# Editing a nanobody against an anti-sigma factor antagonist

The target was a bacterial anti-sigma factor antagonist.

Target sequence: MSFHTTLKINQRTAIITLLGELDANSAPLFQKEIEKTVAVNPDKLVLMMQKLDYMSSAGLRVLIFAKQKMGANVDICMVGLQEQVIDTLNKTGCNQGVILLDEYVEEQVFSS

Starting nanobody: EVQLVESGGGVVQPGGSLRLSCAASGFTISEYTMYWYRQAAGIERELIAAITTNGKPRYVDSVKGRFTISRDNSENTMYLQMNSLRAEDTGLYYCARIKYPGFISVGNKKYLDSWGQGTLVTVSS

A model of the two together, with the target as the first chain:
């Protein structure tokens, strides 16, 4: 499956969909969507990852960049992560403070 | 072995206060997001509050402003301070741990792999 990514912005929420394999060849596409997201300064970033089958170190670096640029005040949600991607995230600490969801609607439960 | 033990439940009048404790063993509580759930009779467990690894509290709307979640890392214990209690707060209160360290799972029990036995809170006149 070819890698595809899209960005949708709904008020203060940015939603990025990731499909296929996130590797060194495709990471620049994800980077570009993250840069657009940083520019609008959202309250929340939602990564739709149900169909993301693989993530390399290049993809992880884009996630680290996103976390650094957005800071602690932006909630980051990862939706539908597959087990192998979760394991990779755990080992690098990149999952720290990230909201793990099956479906995006669960974000409506908390108010802080 | 991972264990969570709740305590501090009891009978209290409306408007009263209780402080619940969740003593953790077999893991370091600060490495995991921790949760309080409650279960009224005949209803599924409902999420009330969470505390993340960096100590950030989160609450559902129905308890915000009345309940305070906190953690003492040196005692490996989480707390729930419940103020202005109402009859609808009656139920069995559970603490729980997210399966993966560092992640937050909001309202989805699928990702919670460790639960305590619960401590009963009864709010009645």

All structures and binding effects described here, however plausible, were computed rather than measured.

## The CDR3 core and the CDR2 flank

The first candidate changed the binder's R to Y at position 58 in CDR2, and P to R at position 101 and G to V at position 102 in CDR3 (numbering is sequential along each chain). It ranked lower than its parent, the starting design. In the parent, R58 formed a salt bridge with target D75, while the backbones of P101 and G102 hydrogen-bonded to target N95 and G97. The candidate could not be placed reliably. Proline and glycine favor unusual backbone shapes, so replacing them may have distorted the loop.

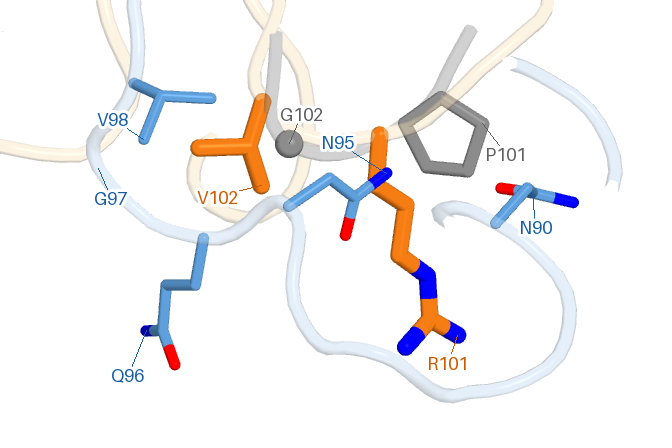
G to V at position 102 and P to R at position 101, with old side chains gray, new ones orange, and target residues including N95 and G97 blue. Only one of the repeated predictions is pictured each time, with dashes for its possible hydrogen bonds; the discussion ignores those that don't recur across predictions.

Three CDR3 edits, Y to F at position 100, G to L at position 102 and F to L at position 103, were together predicted to destabilize the complex. The parent's Y100 lay against target I86 and N90, and its F103 nestled among target L81, L89, N95, V98 and L100. No dependable model of the new complex emerged. A smaller leucine may have underfilled that largely hydrophobic pocket, though the glycine was again lost too.

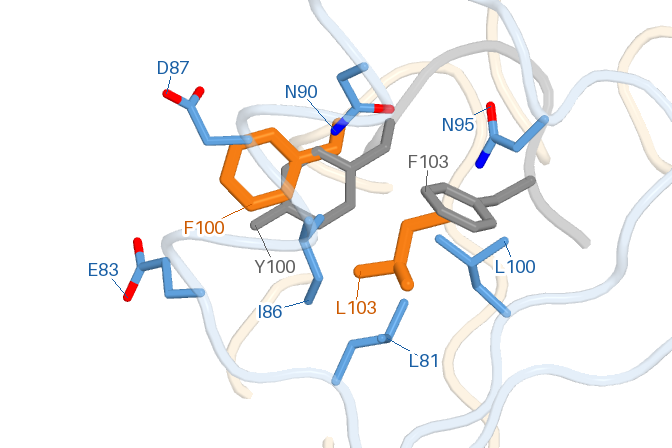
F to L at position 103 and Y to F at position 100, beside target L81, I86, N90 and L100.

In CDR2, T to Q at position 53 and Y to A at position 59 left the ranking essentially unchanged, and the parent was retained. Glutamine, also polar, preserved threonine's hydrogen bond to target Q96. Alanine lost the backbone bond to target S111, and binder N108 and Y111 lost their hydrogen bonds to target D102, suggesting that these bonds were dispensable here.

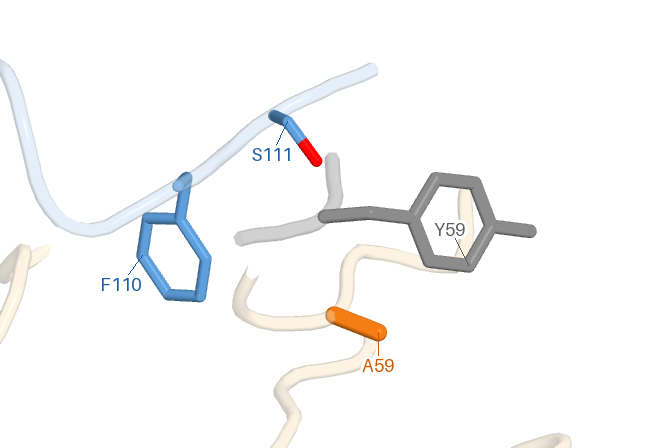
Y to A at position 59, beside target F110 and S111.

## CDR3 along the target's strand

The next candidate combined E to D at position 31 in CDR1 with I to F at position 104 and V to P at position 106 in CDR3. It ranked higher and became the parent. Binder F104 kept the backbone hydrogen bonds to target V98 and L100 and still touched target I99. Residue 106 traded target V109 and F110 for L101, whose backbone gained a hydrogen bond from binder Y111, while the bonds from binder N108 and Y111 to target D102 disappeared. Position 31 made no lasting contact. The CDR3 edits may have seated the loop better along the hydrophobic strand, but neither was tested alone.

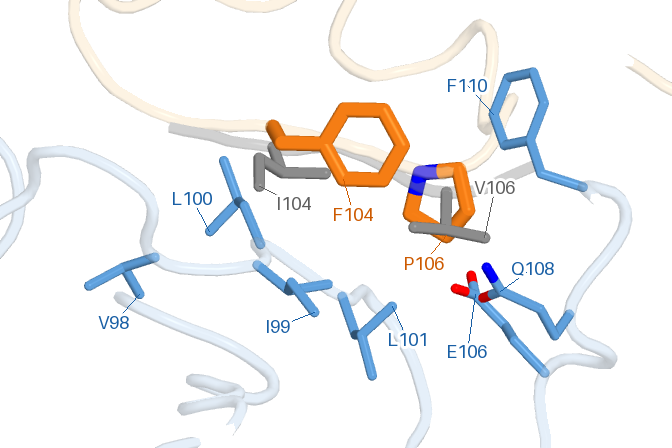
V to P at position 106 and I to F at position 104, along target V98 to L101 and F110.

Changing I to D at position 98, P to G at position 106 and N to R at position 108 was predicted to destabilize the complex severely. The parent's P106 had rested on target L101, its N108 only grazed target D102, and its I98 had no stable target contact. The new binding geometry was uncertain, but a charge at the base of CDR3 and a flexible glycine could both have unsettled the loop.

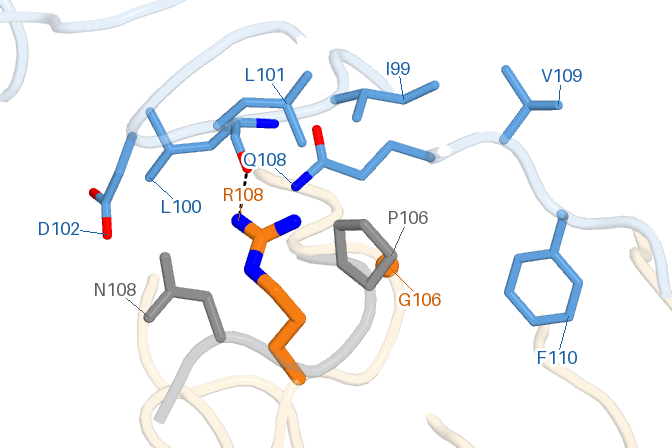
P to G at position 106 and N to R at position 108, near target L101, D102 and F110.

With T to S at position 53, P to L at position 106 and K to L at position 109, the design ranked lower. Binder T53 had bonded to target Q96 and P106 had touched target L101, whereas K109 in CDR3 had no persistent partner. Without a trustworthy model of the candidate, the cause remained open.

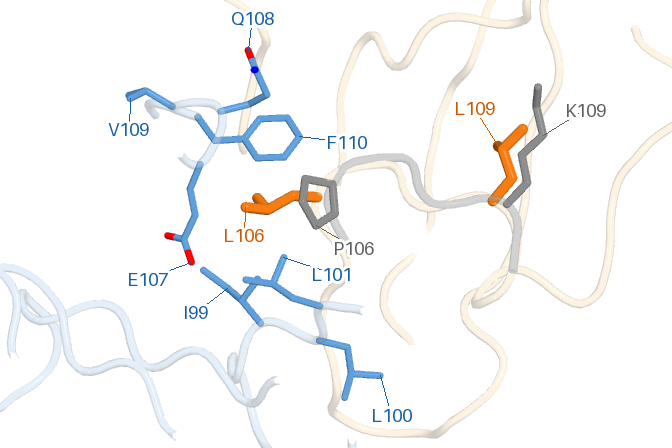
P to L at position 106 and K to L at position 109, near target I99, L101 and F110.

A pair of edits, P to E at position 106 and N to R at position 108, ranked below the parent. Binder R108 formed a salt bridge with target D102, and F103 gained contact with target L89. However, E106 gave up proline's contact with target L101 and only skimmed the nearby surface. The new charge pair apparently did not make up for the looser fit.

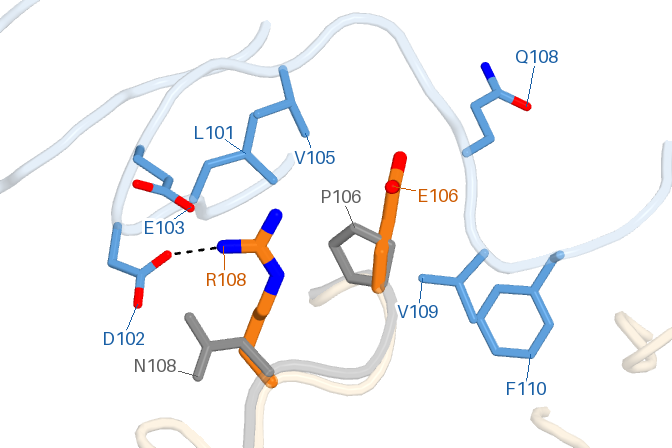
P to E at position 106 and N to R at position 108, near target L101, D102 and V109.

T to S at position 33 in CDR1, together with P to E at position 106 and N to R at position 108, was predicted to stabilize the complex, and this candidate became the parent. Now binder E106 lay against target I99 and F110. Binder R108 ran along target L101, paired with D102 and hydrogen-bonded to the backbone of E103, a job suited to arginine's long stem and charged tip. Binder K110 lost its own salt bridge to target D102.

Only S33 distinguished this candidate from the previous one, yet neither residue at position 33 held a target contact. Its effect was presumably indirect, and the contacts did not reveal how it arose.

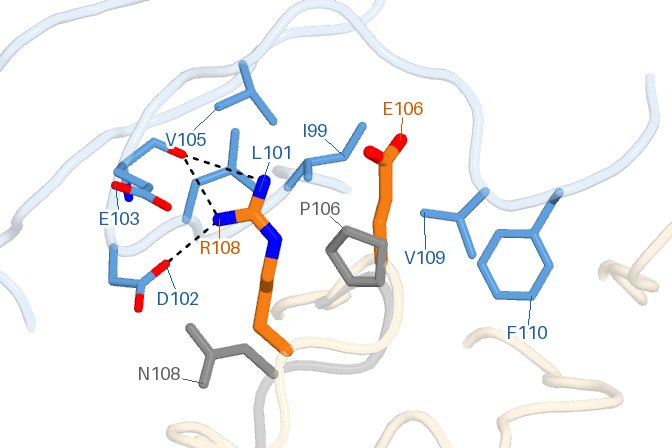
P to E at position 106 and N to R at position 108, near target I99, D102, E103 and F110.

## The rim of the interface and the CDR3 aromatics

N to D at position 54 in CDR2, with K to L at position 109 and D to G at position 113 in CDR3, ranked far lower. None of the original residues engaged the target consistently, and the candidate's placement was unreliable, so contacts offered no explanation.

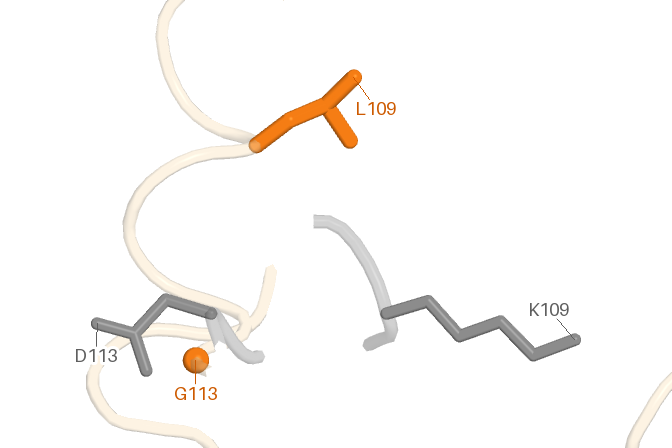
K to L at position 109 and D to G at position 113, with the candidate overlaid on the parent's pose.

A candidate carrying D to K at position 31, K to L at position 109 and D to G at position 113 was predicted to destabilize the complex greatly. These positions had no lasting target contacts before or after. Elsewhere, binder R108 lost its bond to target E103, and binder K64 and Y100 lost their packing against target S111 and L100, respectively. Leucine at 109 had now appeared in three lower-ranked candidates, making it a suspect, though always in company.

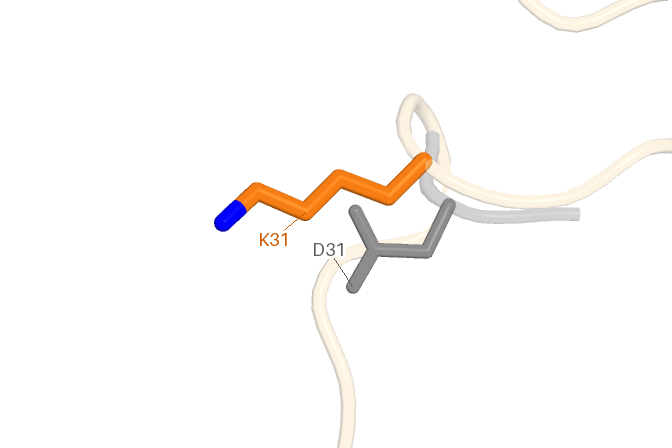
D to K at position 31, with no target residue near enough to show.

The edits T to Y at position 53, Y to I at position 100 and Y to W at position 111 sent the ranking much lower. In the parent, T53 bonded to target Q96, and Y100 bonded to target E83 while leaning on target I86 and L100. Binder Y111 covered target L100 to D102. The candidate's pose was unresolved, but isoleucine lacks tyrosine's ring and hydroxyl, and the two larger side chains may have crowded their sites.

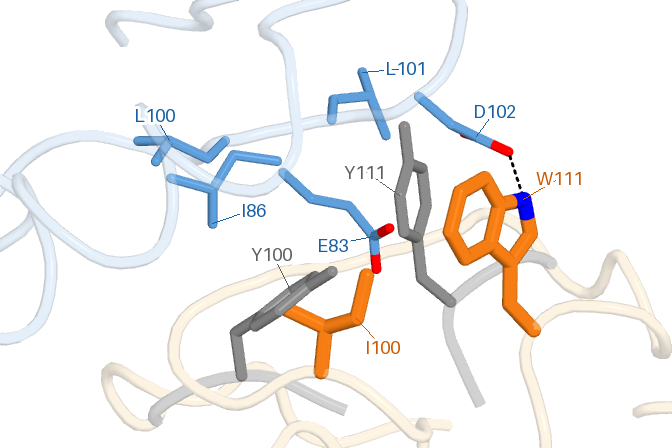
Y to I at position 100 and Y to W at position 111, beside target E83, I86 and L100 to D102.

F to I at position 103 and R to K at position 108 were predicted to destabilize the complex sharply. Both edits kept the chemical class, yet no convincing pose resulted. Isoleucine may not have filled the pocket lined by target L81, L89 and L100, and lysine may have been less able than arginine to bond with target D102 and E103 at once.

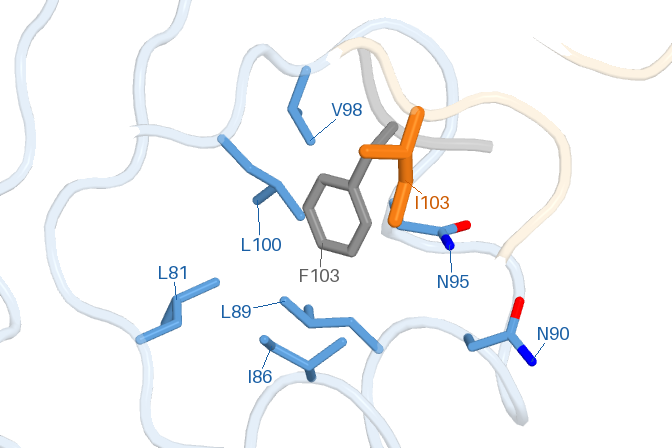
F to I at position 103, among target L81, L89, V98 and L100.

At the two ends of CDR3, I to P at position 98 and D to G at position 113 ranked higher and were carried forward. Neither position held onto the target before or after, and binder Y100 lost a contact with target L100, so contacts did not explain the gain. A more favorable shape at the loop's base was one possibility. G113 had also appeared in two much lower-ranked candidates, a reminder that a group's outcome need not apply to each edit.

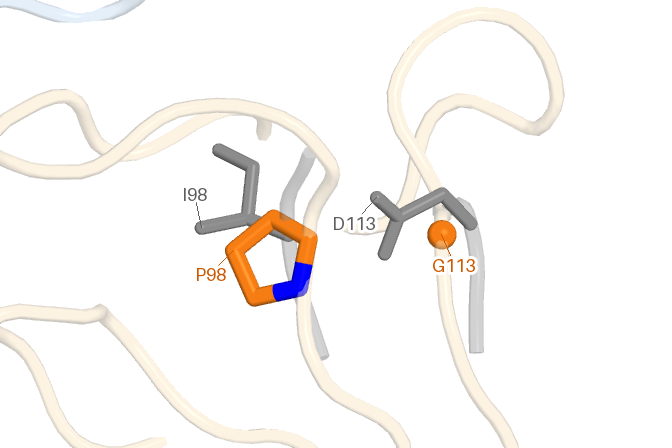
I to P at position 98 and D to G at position 113, with no target residue close enough to draw.

## Binder positions 106 and 108 and the CDR2 tip

Replacing side chains with smaller ones, T to G at position 53, E to V at position 106 and R to S at position 108, ranked far below the new parent. G53 lost the hydrogen bond to target Q96, and V106 touched target F110 but no longer I99 or L101. S108 still met target D102 but could not pair with its charge. Binder K110 regained that salt bridge, evidently without compensating.

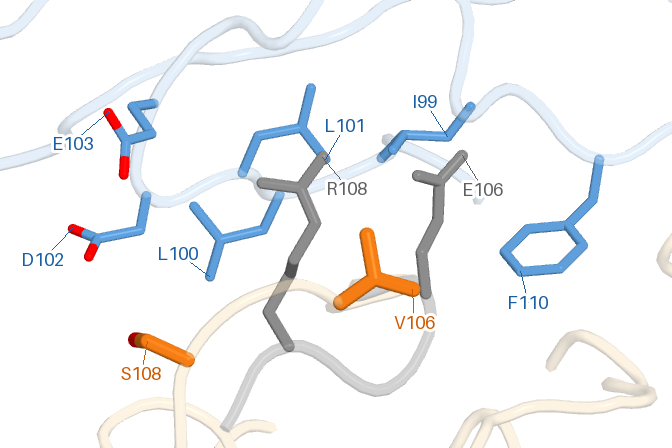
E to V at position 106 and R to S at position 108, near target I99, L101, D102 and F110.

For N to Q at position 54, F to I at position 104 and E to F at position 106, the prediction was a strongly destabilized complex. Binder I104 kept the backbone pairing with target V98 and L100, but F106 reached only target I99, and R108 lost its bond to target E103. Position 54 lost a faint contact with target Q96. A rigid ring at 106 may have fitted less well than flexible glutamate.

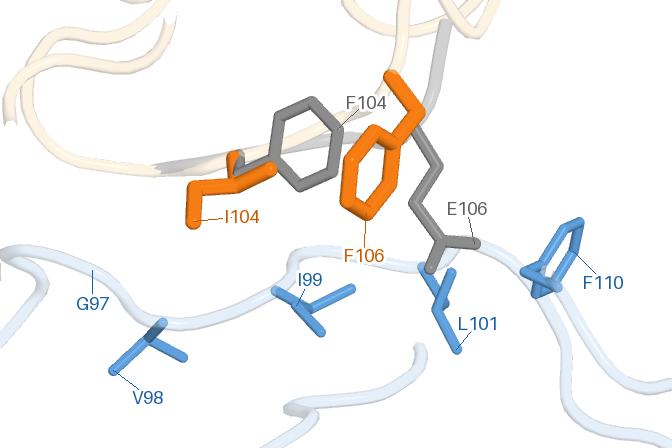
F to I at position 104 and E to F at position 106, near target V98, I99, L101 and F110.

P to A at position 98, combined with two reversions, E to P at position 106 and R to N at position 108, ranked much lower. Position 98 still had no regular partner. P106 kept only target F110, and the short, neutral N108 merely brushed target D102. Losing arginine's salt bridge and backbone bond plausibly contributed.

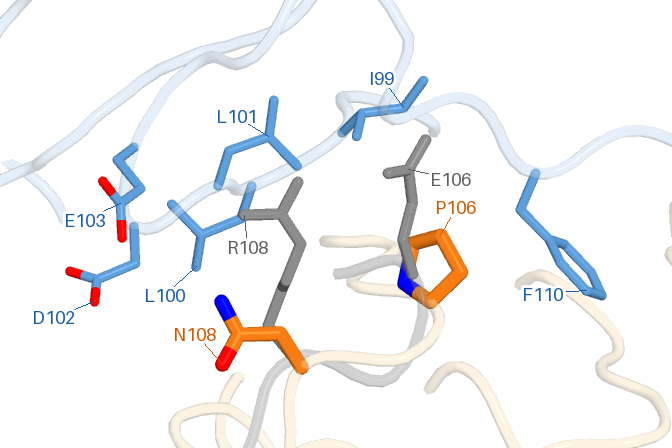
R to N at position 108 and E to P at position 106, near target L101, D102, E103 and F110.

Together, T to S at position 53, N to G at position 54 and E to I at position 106 were predicted to destabilize the complex markedly. Yet S53 kept the bond to target Q96, G54 still grazed it, and I106 touched target I99, L101, V109 and F110. Binder R108 shifted its packing from target L101 to D102. These modest changes did not account for so large a drop, and added hydrophobic contact was no guarantee of a higher rank.

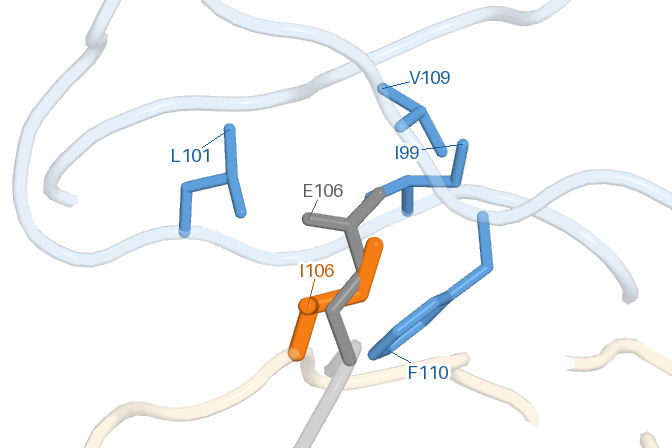
E to I at position 106, beside target I99, L101, V109 and F110.

The candidate with N to G at position 54, E to G at position 106 and R to N at position 108 ranked far lower. Neither glycine kept a target contact, and N108 scarcely reached target D102. Side-chain packing on the target's strand and the adjoining salt bridge vanished together, which probably explained much of the loss.

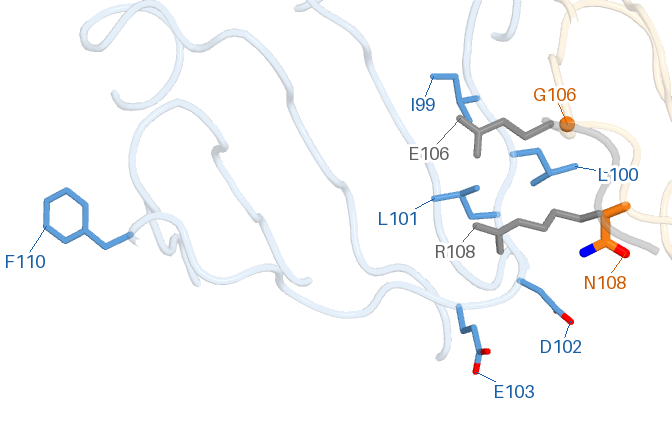
R to N at position 108 and E to G at position 106, near target I99, L101, D102 and E103.

## The whole interface

The best design was the parent that acquired P98 and G113, having inherited D31, S33, F104, E106 and R108. It ranked far higher than the starting nanobody, and its interface was modelled with confidence.

Final nanobody: EVQLVESGGGVVQPGGSLRLSCAASGFTISDYSMYWYRQAAGIERELIAAITTNGKPRYVDSVKGRFTISRDNSENTMYLQMNSLRAEDTGLYYCARPKYPGFFSEGRKKYLGSWGQGTLVTVSS

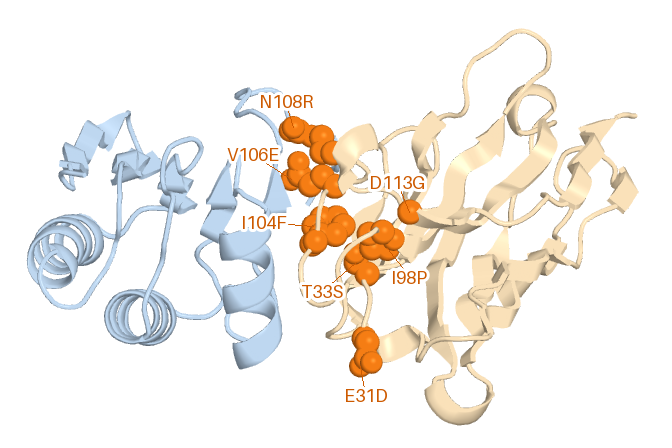
The final complex, with the target pale blue, the binder pale orange, and side chains that differ from the start as orange spheres.

The predictions favored a CDR3 that paired its backbone with target G97, V98 and L100 through binder G102 and F104. Aromatic side chains surrounded this pairing: binder F103 in the hydrophobic pocket, Y100 against target I86 in the helix, and Y111 over target L100 to D102. Alongside S33, the predictions favored long side chains farther along the loop, with E106 across target I99, L101 and F110, and R108 engaging target D102 and E103. On the flank, a polar residue at binder position 53 bonded to target Q96, while binder L47, A50 and R58 gathered around target F110.

The predictions disfavored combinations that replaced binder G102, made F103 aliphatic, shortened R108, put leucine at 109, or exchanged the established E106 for glycine or a hydrophobic residue. Most of these preferences came from grouped edits, so they applied to the loop as a whole, including supporting positions such as 33, 98 and 113 that held no lasting contact with the target.